Client: My target is a bacterial nucleotide-binding protein: MITSVDTNIILDLLIPGEPFSESSKVLLDRHLAKGKLIICEVVFAELAAGFPTEEELGCFLADTGMKVVSSNDRALFLAGSRWAEYSRRSARSRLLCGKCGHAFEVSCPECGTILGKRLHVLADFLIGAHALVQADCLLSRDLGLYRTYFADLKVVNSI

The starting design is a 92-residue minibinder: MSRLRRLRAAQRVMPYAYRLYRLLRDGASDEALEALAEELERNDFTEEEIAEVLEMAKHYQSLLLPFSNPEYFDRALDRFRRIVRRYRRRRR

The two are predicted to dock like this:
């Protein structure tokens, strides 16, 4: 079994006092026992913001049993396709709540200008597409975007 | 967004805490521990930040790779705390 890991699961381990630290550790240990833990290059880059050297991040990944597996062309194209679908919906509609999907409008409190749809970073689409193409599931606590644009992806967020 | 914000909030302390955890886990020499203490002083870590580094290192021991001898880890952590105090006293 190949399991891709999202950044938020890893941050649950790295940042003390998080309510999900122990449950995220249990999830990682169970999936490592079933096979391999992988991360895509986007997750690697996000983690690199918190480590002073590549060697130190590499040590952390080795210690936790996570291996970097770069996105292939099929994953990259899929990411762009799903992101384009999101961008089209955002340009034509109100903002969507990531938890419940409710559509709403936000205006600037200073001038009243209706704010355009906040464009999500392509990163989430890259992570989802990599997991769908190159893994069996994704460990992540962020379900909202994946429910809508990666309904075909198995996302695991709890024991 | 929330991932980057969480990481930025921890990024000053977390790498040093993880490095301390590894050094103590692997039975690093006093020279390696002194090198880390000196680096914390060069980067102007406050007493509060140093306390956070120690607390995060203990968090990693208890969560990620718990050892069969947690008393050894606590003694090693106390040894590092004394090394840091010596460096801070030299600067006064």
């Amino acid at each position: 079994m190949i399991t891709s890991v999202d950044t938020n699961i890893i941050l649950d381990l790295l940042i003390p006092g998080e309510p999900f630290s122990e449950s995220s550790k249990v999830l990682l240990d169970r999936h490592l026992a079933k096979g391999k833990l992988i991360i895509c290059e986007v997750v690697f880059a996000e983690l690199a913001a918190g480590f002073p050297t590549e060697e130190e991040l590499g040590c952390f990944l080795a210690d936790t049993g996570m291996k970097v597996v770069s996105s292939n062309d099929r994953a990259l194209f899929l990411a762009g396709s799903r992101w384009a679908e999101y961008s089209r919906r955002s340009a034509r509609s109100r903002l969507l709540c990531g938890k419940c999907g409710h559509a709403f409008e936000v205006s600037c409190p200073e001038c009243g200008t209706i704010l355009g749809k906040r464009l999500h970073v392509l990163a989430d689409f890259l992570i989802g597409a990599h997991a769908l193409v190159q893994a069996d599931c994704l460990l992540s606590r962020d379900l909202g975007l994946y429910r809508t644009y990666f309904a075909d992806l198995k996302v695991v967020n709890s024991i | 967004m929330s991932r980057l914000r969480r990481l930025r909030a921890a990024q000053r302390v977390m790498p040093y805490a993880y490095r301390l955890y590894r050094l103590l886990r692997d039975g690093a020499s006093d020279e390696a521990l002194e090198a880390l203490a000196e680096e914390l002083e060069r980067n102007d870590f406050t007493e509060e930040e140093i306390a956070e580094v120690l607390e995060m290192a203990k968090h990693y021991q208890s969560l990620l790779l718990p050892f069969s001898n947690p008393e050894y880890f606590d003694r090693a952590l106390d040894r590092f705390r004394r090394i840091v105090r010596r460096y801070r006293r030299r600067r006064r």

What does the site look like?

Consultant: The target offers nonpolar surface around Leu11, Leu14, Ile15, Pro16 and Phe51, with acidic residues including Asp6, Asp12, Glu46, Asp63 and Asp124. The binder meets it with its opening loop and its first and third helices. Every structure and change in binding here is predicted, not measured.

Client: How does the binder swap M14L affect binding?

Consultant: It improves predicted binding. In helix 1, the binder's Met14 rests against target Leu14, Gly50 and Phe51. Leucine gives up the Gly50 contact, while binder Gln11 gains one with target Ala49. The shorter, branched side chain may seat the helix better, though the contacts don't settle that. This becomes the working design.

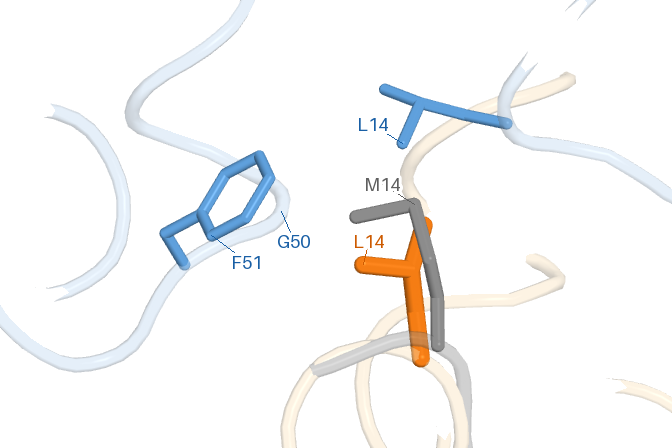
M14L beside target Leu14, Gly50 and Phe51, with the old side chain gray, the new one orange and target residues blue. Each close-up shows one of several predicted models, with close polar atoms joined by dashes; the text goes by what most predictions agree on, which may be fewer bonds.

Client: Is a design with R3H, L7Y and H59I worth synthesizing for tighter binding?

Consultant: No, it is predicted to bind far worse, and it has no reliable placement. Beforehand, binder Arg3 forms salt bridges with target Glu46 and Asp124, binder Leu7 covers target Leu11, Ala49 and Gly50, and binder His59 hydrogen-bonds to the target's Leu13 backbone. Any of the swaps could be responsible.

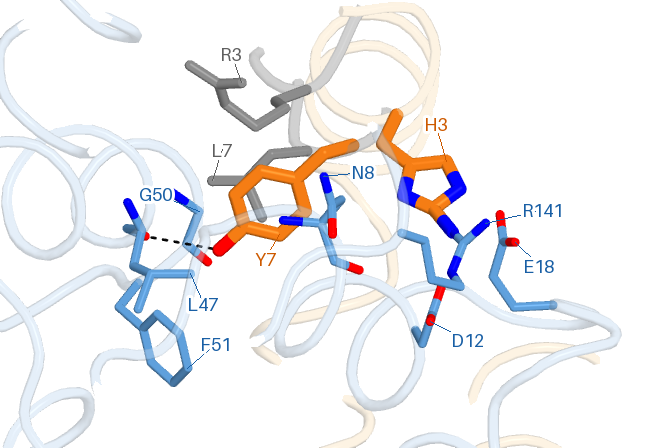
L7Y and R3H among target Asn8, Asp12, Leu47, Gly50 and Phe51.

Client: Would R6Q, Y60Q and L63M improve on the working design?

Consultant: Yes, the predicted improvement is large. In helix 1, binder Arg6 pairs with target Asp12 and Glu18 but sits near the target's positive Arg141. Glutamine hydrogen-bonds to both Asp12 and Arg141, plausibly replacing repulsion with attraction. In helix 3, binder Gln60 keeps tyrosine's hydrogen bond to the target's Leu14 backbone, and binder Met63 stays against target Leu13, Ser21 and Lys25 but leaves Glu22. Binder Arg3 also gains a salt bridge to target Asp6. The credit can't be divided, and all three swaps enter the working design.

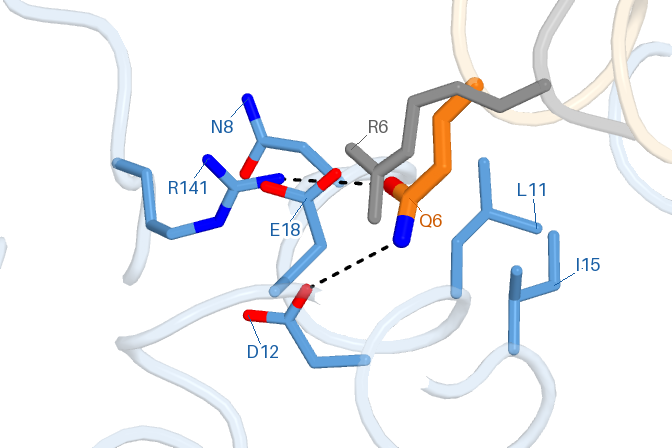
R6Q with target Leu11, Asp12, Ile15, Glu18 and Arg141.

Client: What is the outcome of R3K, L14P and Y18E?

Consultant: Predicted binding is severely impaired, leaving the new contacts uncertain. Lysine may not reproduce binder Arg3's bridges to the target's acids. Proline, opposite target Gly50, may distort helix 1, and glutamate puts a charge where binder Tyr18 lies against target Phe51 and Phe60.

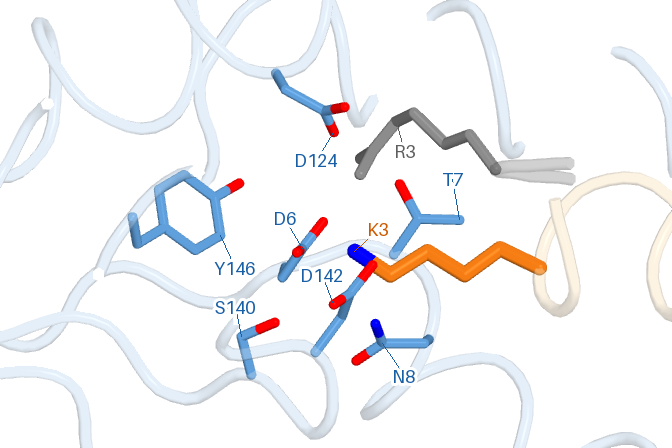
R3K laid onto the earlier design's pose, near target Asp6, Asp124 and Asp142.

Client: Is A10Y worth making?

Consultant: No, it is expected to bind worse. Alanine and tyrosine both touch target Ile15 from helix 1. Binder His59 gains a hydrogen bond to that residue's backbone, but binder Gln6 loses its bond to target Asp12. The large ring may crowd a spot that suits a methyl group.

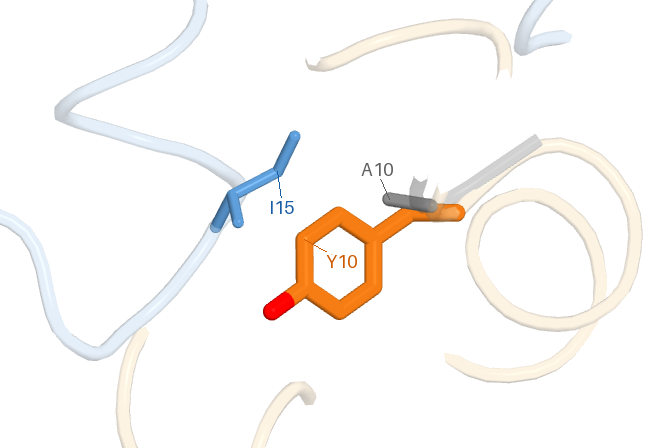
A10Y beside target Ile15.

Client: Would moving to R3A, A10Y and S62R improve our hit?

Consultant: No, that is a predicted setback. Binder Ala3 touches target Thr7 but cannot make arginine's salt bridges. Binder Tyr10 stays on target Ile15, and binder Arg62 just grazes target Glu22. Lost charge pairing and added bulk may both contribute.

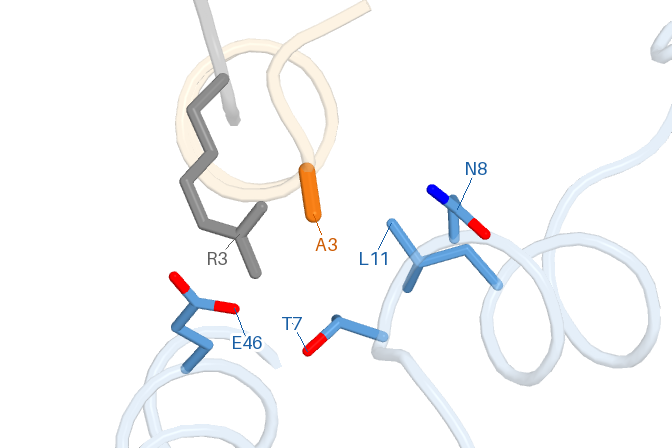
R3A near target Thr7 and Glu46, with the old binder laid onto the new pose.

Client: Characterise the outcome of L4R, A10Y and I83F.

Consultant: Modelled binding is much weaker. The binder's loop residue Leu4 leans on target Glu46, whereas arginine only brushes Glu46, Ala123 and Asp124. Binder Tyr10 again meets target Ile15, and position 83 in helix 4 has no stable target contact either way. The drop exceeds that of A10Y alone, suggesting a further cost from one or both other swaps.

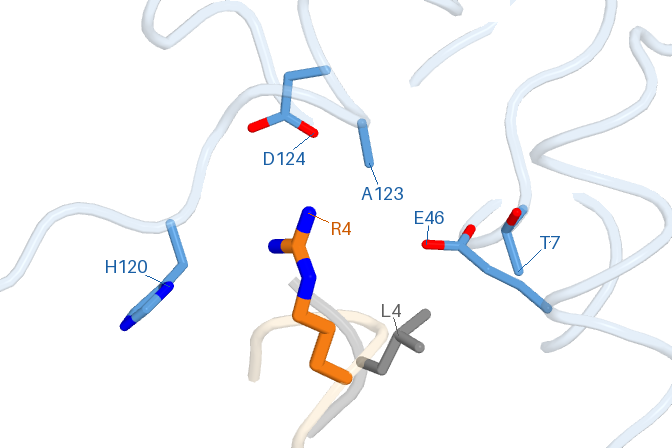
L4R with target Glu46, His120, Ala123 and Asp124.

Client: Should I synthesize the design with R19L, R22H and H59E?

Consultant: No, it is predicted to bind far worse, with no dependable bound arrangement. In the working design, binder Arg19 touches target Pro52, and binder Arg22 skims target Glu56 and Cys59. Binder His59 lies along target Leu14, Ile15 and Pro16 and bonds to the Asp12 backbone. Glutamate may suit that setting poorly, but its effect isn't isolated.

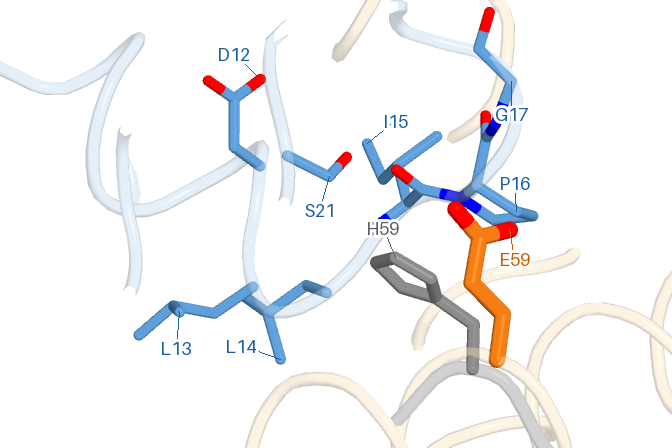
H59E laid onto the earlier design's pose, by target Asp12, Leu14, Ile15 and Pro16.

Client: Would L14M, R19M and R22H be a step up?

Consultant: No, the prediction is a lateral change, so the working design stays. Binder Met14 extends beyond target Gly50 to Leu11, Leu14, Ile15 and Phe51. Binder Met19 keeps target Pro52, and binder His22 hydrogen-bonds to target Glu56, while binder Gln6 loses its bond to target Asp12. Broader contact need not mean tighter predicted binding.

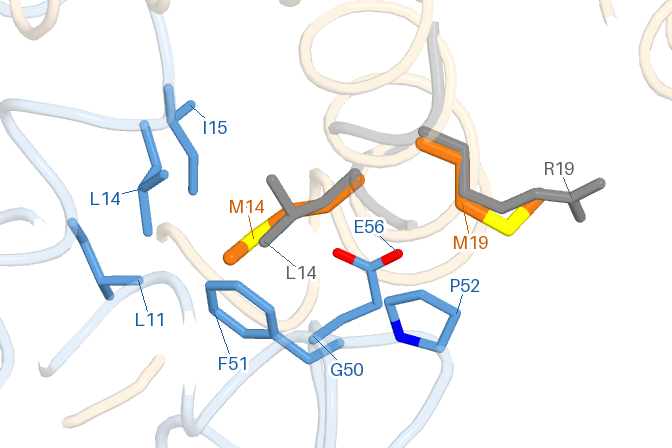
L14M and R19M with target Leu14, Gly50, Phe51 and Pro52.

Client: What do P15I, Y18F and Q60T do to binding?

Consultant: They are predicted to impair it greatly, and the binder can't be placed with confidence. Beforehand, binder Pro15 meets target Pro52, binder Tyr18 meets target Phe51 and Phe60, and binder Gln60 bonds to the target's Leu14 backbone. Threonine may be too short for that bond, but the cause is unresolved.

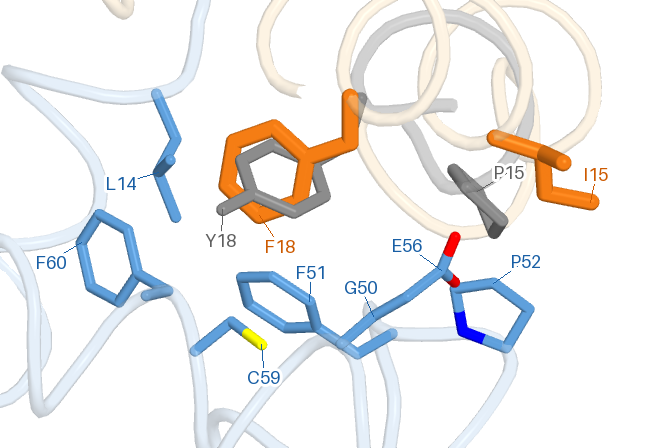
Y18F and P15I near target Phe51, Pro52 and Phe60.

Client: Is L4R alone worth synthesizing?

Consultant: No, expect weaker binding. Leucine's packing against target Glu46 gives way to glancing contacts with Glu46, His120 and Ala123, and binder Gln6 slips off target Ile15. Despite the acids nearby, arginine forms no salt bridge, so it seems to surrender packing for little return.

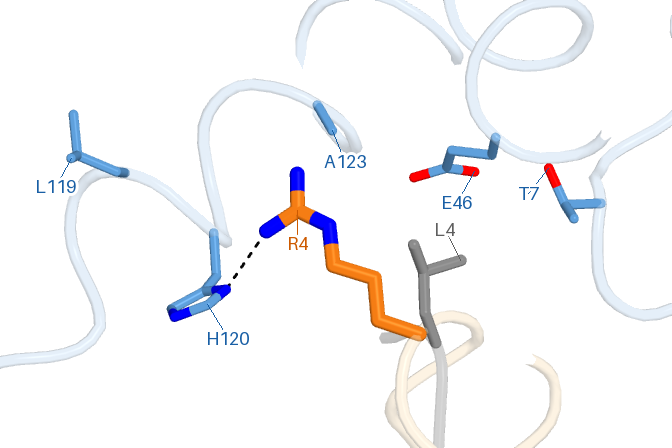
L4R beside target Thr7, Glu46, His120 and Ala123.

Client: Would R3A by itself improve the working design?

Consultant: No, it is a computed setback. The salt bridges to target Asp6, Glu46 and Asp124 vanish, leaving alanine against Thr7 and Asn8. Binder Gln6 also loses its bond to target Asp12 and its contact with Ile15. Arginine's broad, charged tip probably anchors the loop in this acidic cluster.

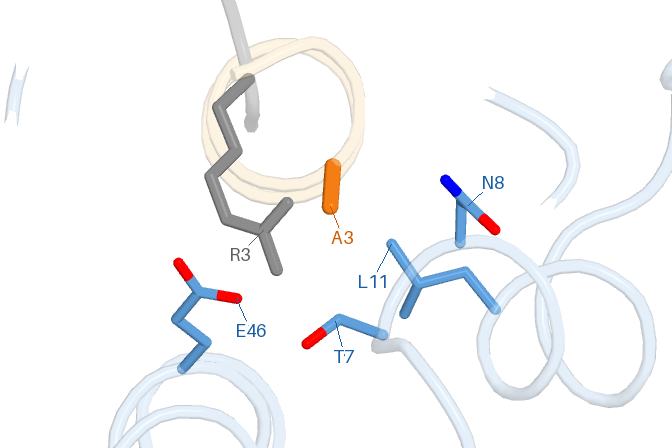
R3A with target Thr7, Asn8 and Glu46, the old binder laid onto the new pose.

Client: How do R3N, Q6N and M63Q fare?

Consultant: Predicted binding falls sharply. Binder Asn3 hydrogen-bonds to target Asp6 and Glu46 but offers no charge. Binder Asn6, shorter than glutamine, loses the bonds to target Asp12 and Arg141. Binder Gln63 keeps target Leu13 but leaves Ser21 and Lys25. These losses may add up.

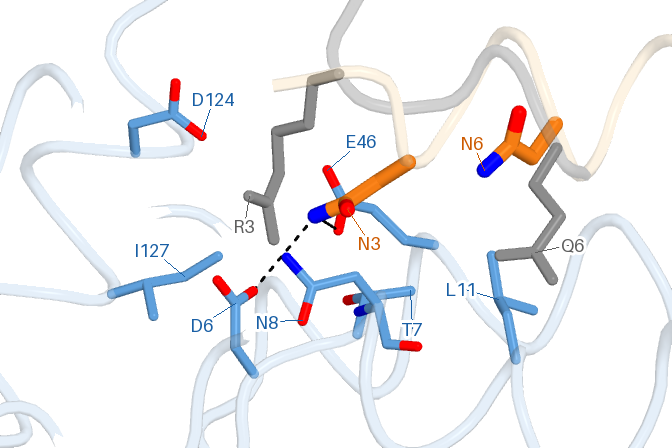
R3N and Q6N among target Asp6, Asn8, Leu11 and Glu46.

Client: Is the L4Y, Q11M and M56V design worth making?

Consultant: No, it is modelled as binding worse. Binder Tyr4 adds a hydrogen bond to target Glu46, and binder Met11, like glutamine, hardly reaches target Ala49. In helix 3, binder Met56 covers target Ile15 and Pro16, while valine reaches only Pro16. That lost cover may outweigh the gains, though no swap is isolated.

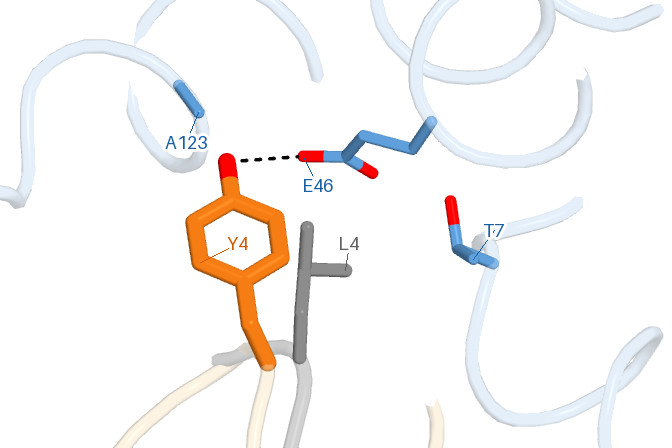
L4Y beside target Thr7, Glu46 and Ala123.

Client: Would switching to R3H improve our hit?

Consultant: No, the prediction is a step back. Histidine touches target Thr7 and Asn8 and hydrogen-bonds to Glu46, but the salt bridges go, as do binder Gln6's bonds to target Asp12 and Arg141. Shorter and mostly neutral, histidine seems unable to span the acidic cluster.

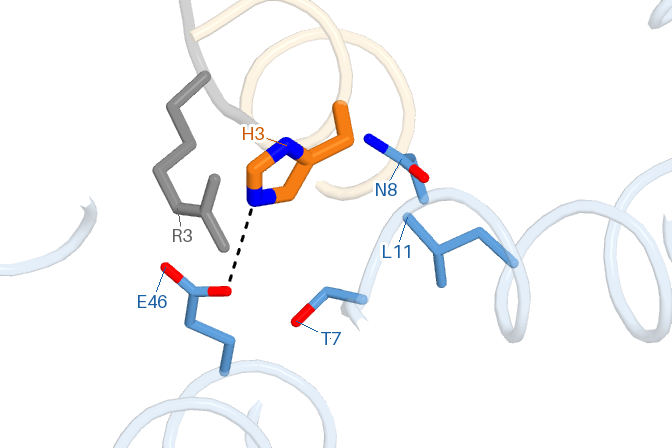
R3H near target Thr7, Asn8 and Glu46, with the old binder laid onto the new pose.

Client: Characterise the outcome of L14Y, R25M and Q60I.

Consultant: Computed binding is greatly impaired, and no trustworthy pose emerges. Tyrosine may be too bulky opposite target Gly50. Methionine cannot keep binder Arg25's salt bridge to target Asp63, and isoleucine's side chain cannot make binder Gln60's hydrogen bond to the target's Leu14 backbone. Each is a plausible cause.

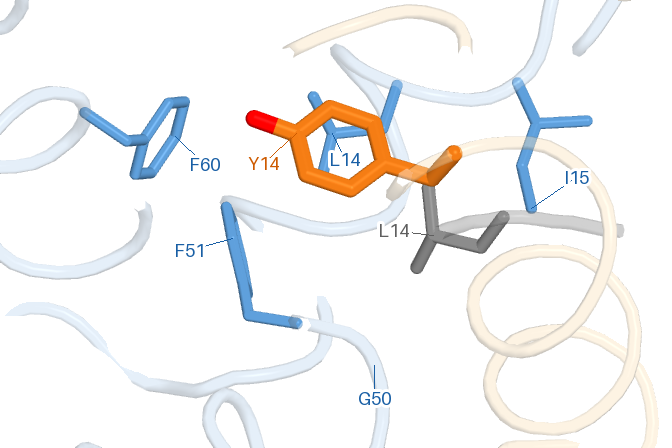
L14Y with target Leu14, Ile15, Gly50, Phe51 and Phe60.

Client: Is S62R alone worth synthesizing for tighter binding?

Consultant: Probably not; predicted binding looks unchanged. In helix 3, binder Ser62 has no lasting target contact, and arginine only skims target Glu22, apparently too loosely to matter. The working design keeps serine.

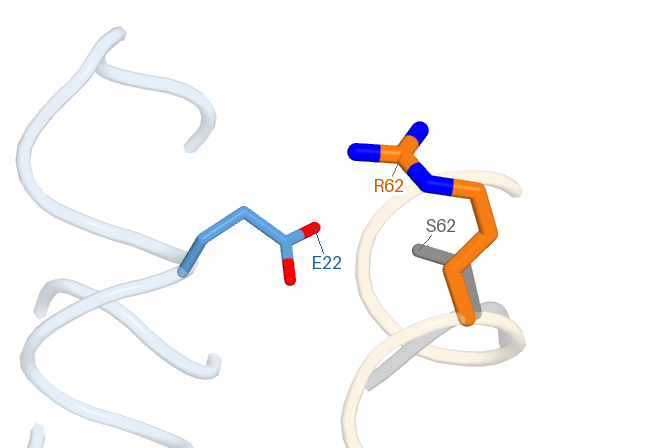
S62R beside target Glu22.

Client: Would M1K, R3T and L14V improve on the working design?

Consultant: No, they bring a large predicted setback. Binder Lys1 gains salt bridges to target Asp124 and Asp142, but binder Thr3 loses arginine's bridges and rests on target Thr7, Asn8 and Leu11. Binder Val14 touches target Ile15 instead of Gly50, and binder Gln6 trades its bonds to target Asp12 and Arg141 for one to Glu18. The new charge pairs apparently don't cover the losses.

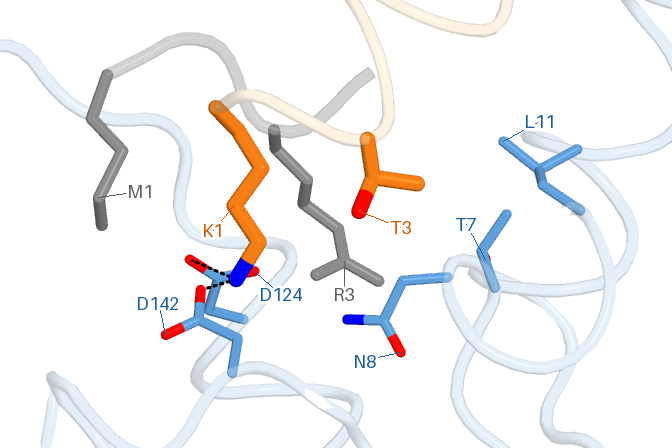
R3T and M1K near target Thr7, Asp124 and Asp142, with the old binder laid onto the new pose.

Client: Which design is best overall?

Consultant: The one carrying M14L, R6Q, Y60Q and L63M. It is predicted to bind far better than the start, with a confidently modelled interface. Its sequence is: MSRLRQLRAAQRVLPYAYRLYRLLRDGASDEALEALAEELERNDFTEEEIAEVLEMAKHQQSMLLPFSNPEYFDRALDRFRRIVRRYRRRRR

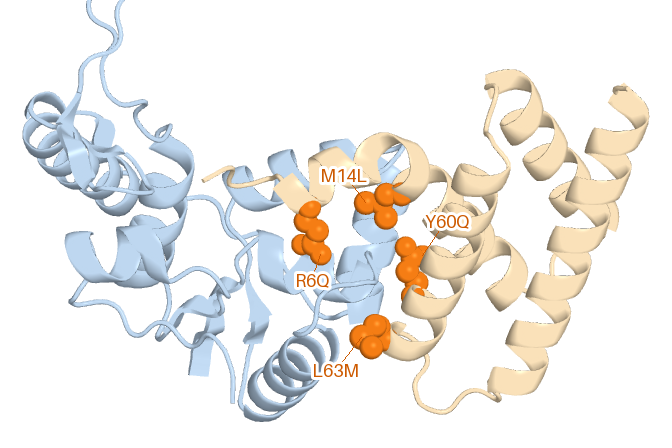
The whole final complex, with the target pale blue, the binder pale orange and side chains that differ from the start as orange spheres.

Client: What does this target want from a binder?

Consultant: The predictions favor arginine at binder position 3, reaching target Asp6, Glu46 and Asp124; every design replacing it fares worse. Single swaps also favor leucine over arginine at 4, alanine over tyrosine at 10, and leucine over methionine at 14, although methionine returns without net cost alongside other swaps.

Support elsewhere comes from grouped swaps and contacts, so it is less certain. At binder position 6, the predictions favor neutral glutamine, long enough to bond to both target Asp12 and Arg141. Along helix 1, they keep binder Leu7, Pro15 and Tyr18 on nonpolar surface, and binder Arg25 paired with target Asp63. In helix 3, they favor binder His59 and Gln60 for hydrogen bonds to the target's backbone, flanked by the flexible, nonpolar Met56 and Met63.

They argue against shortening side chains that reach polar partners, putting proline or a large ring at binder position 14, and adding positive charge simply because the target has acids nearby.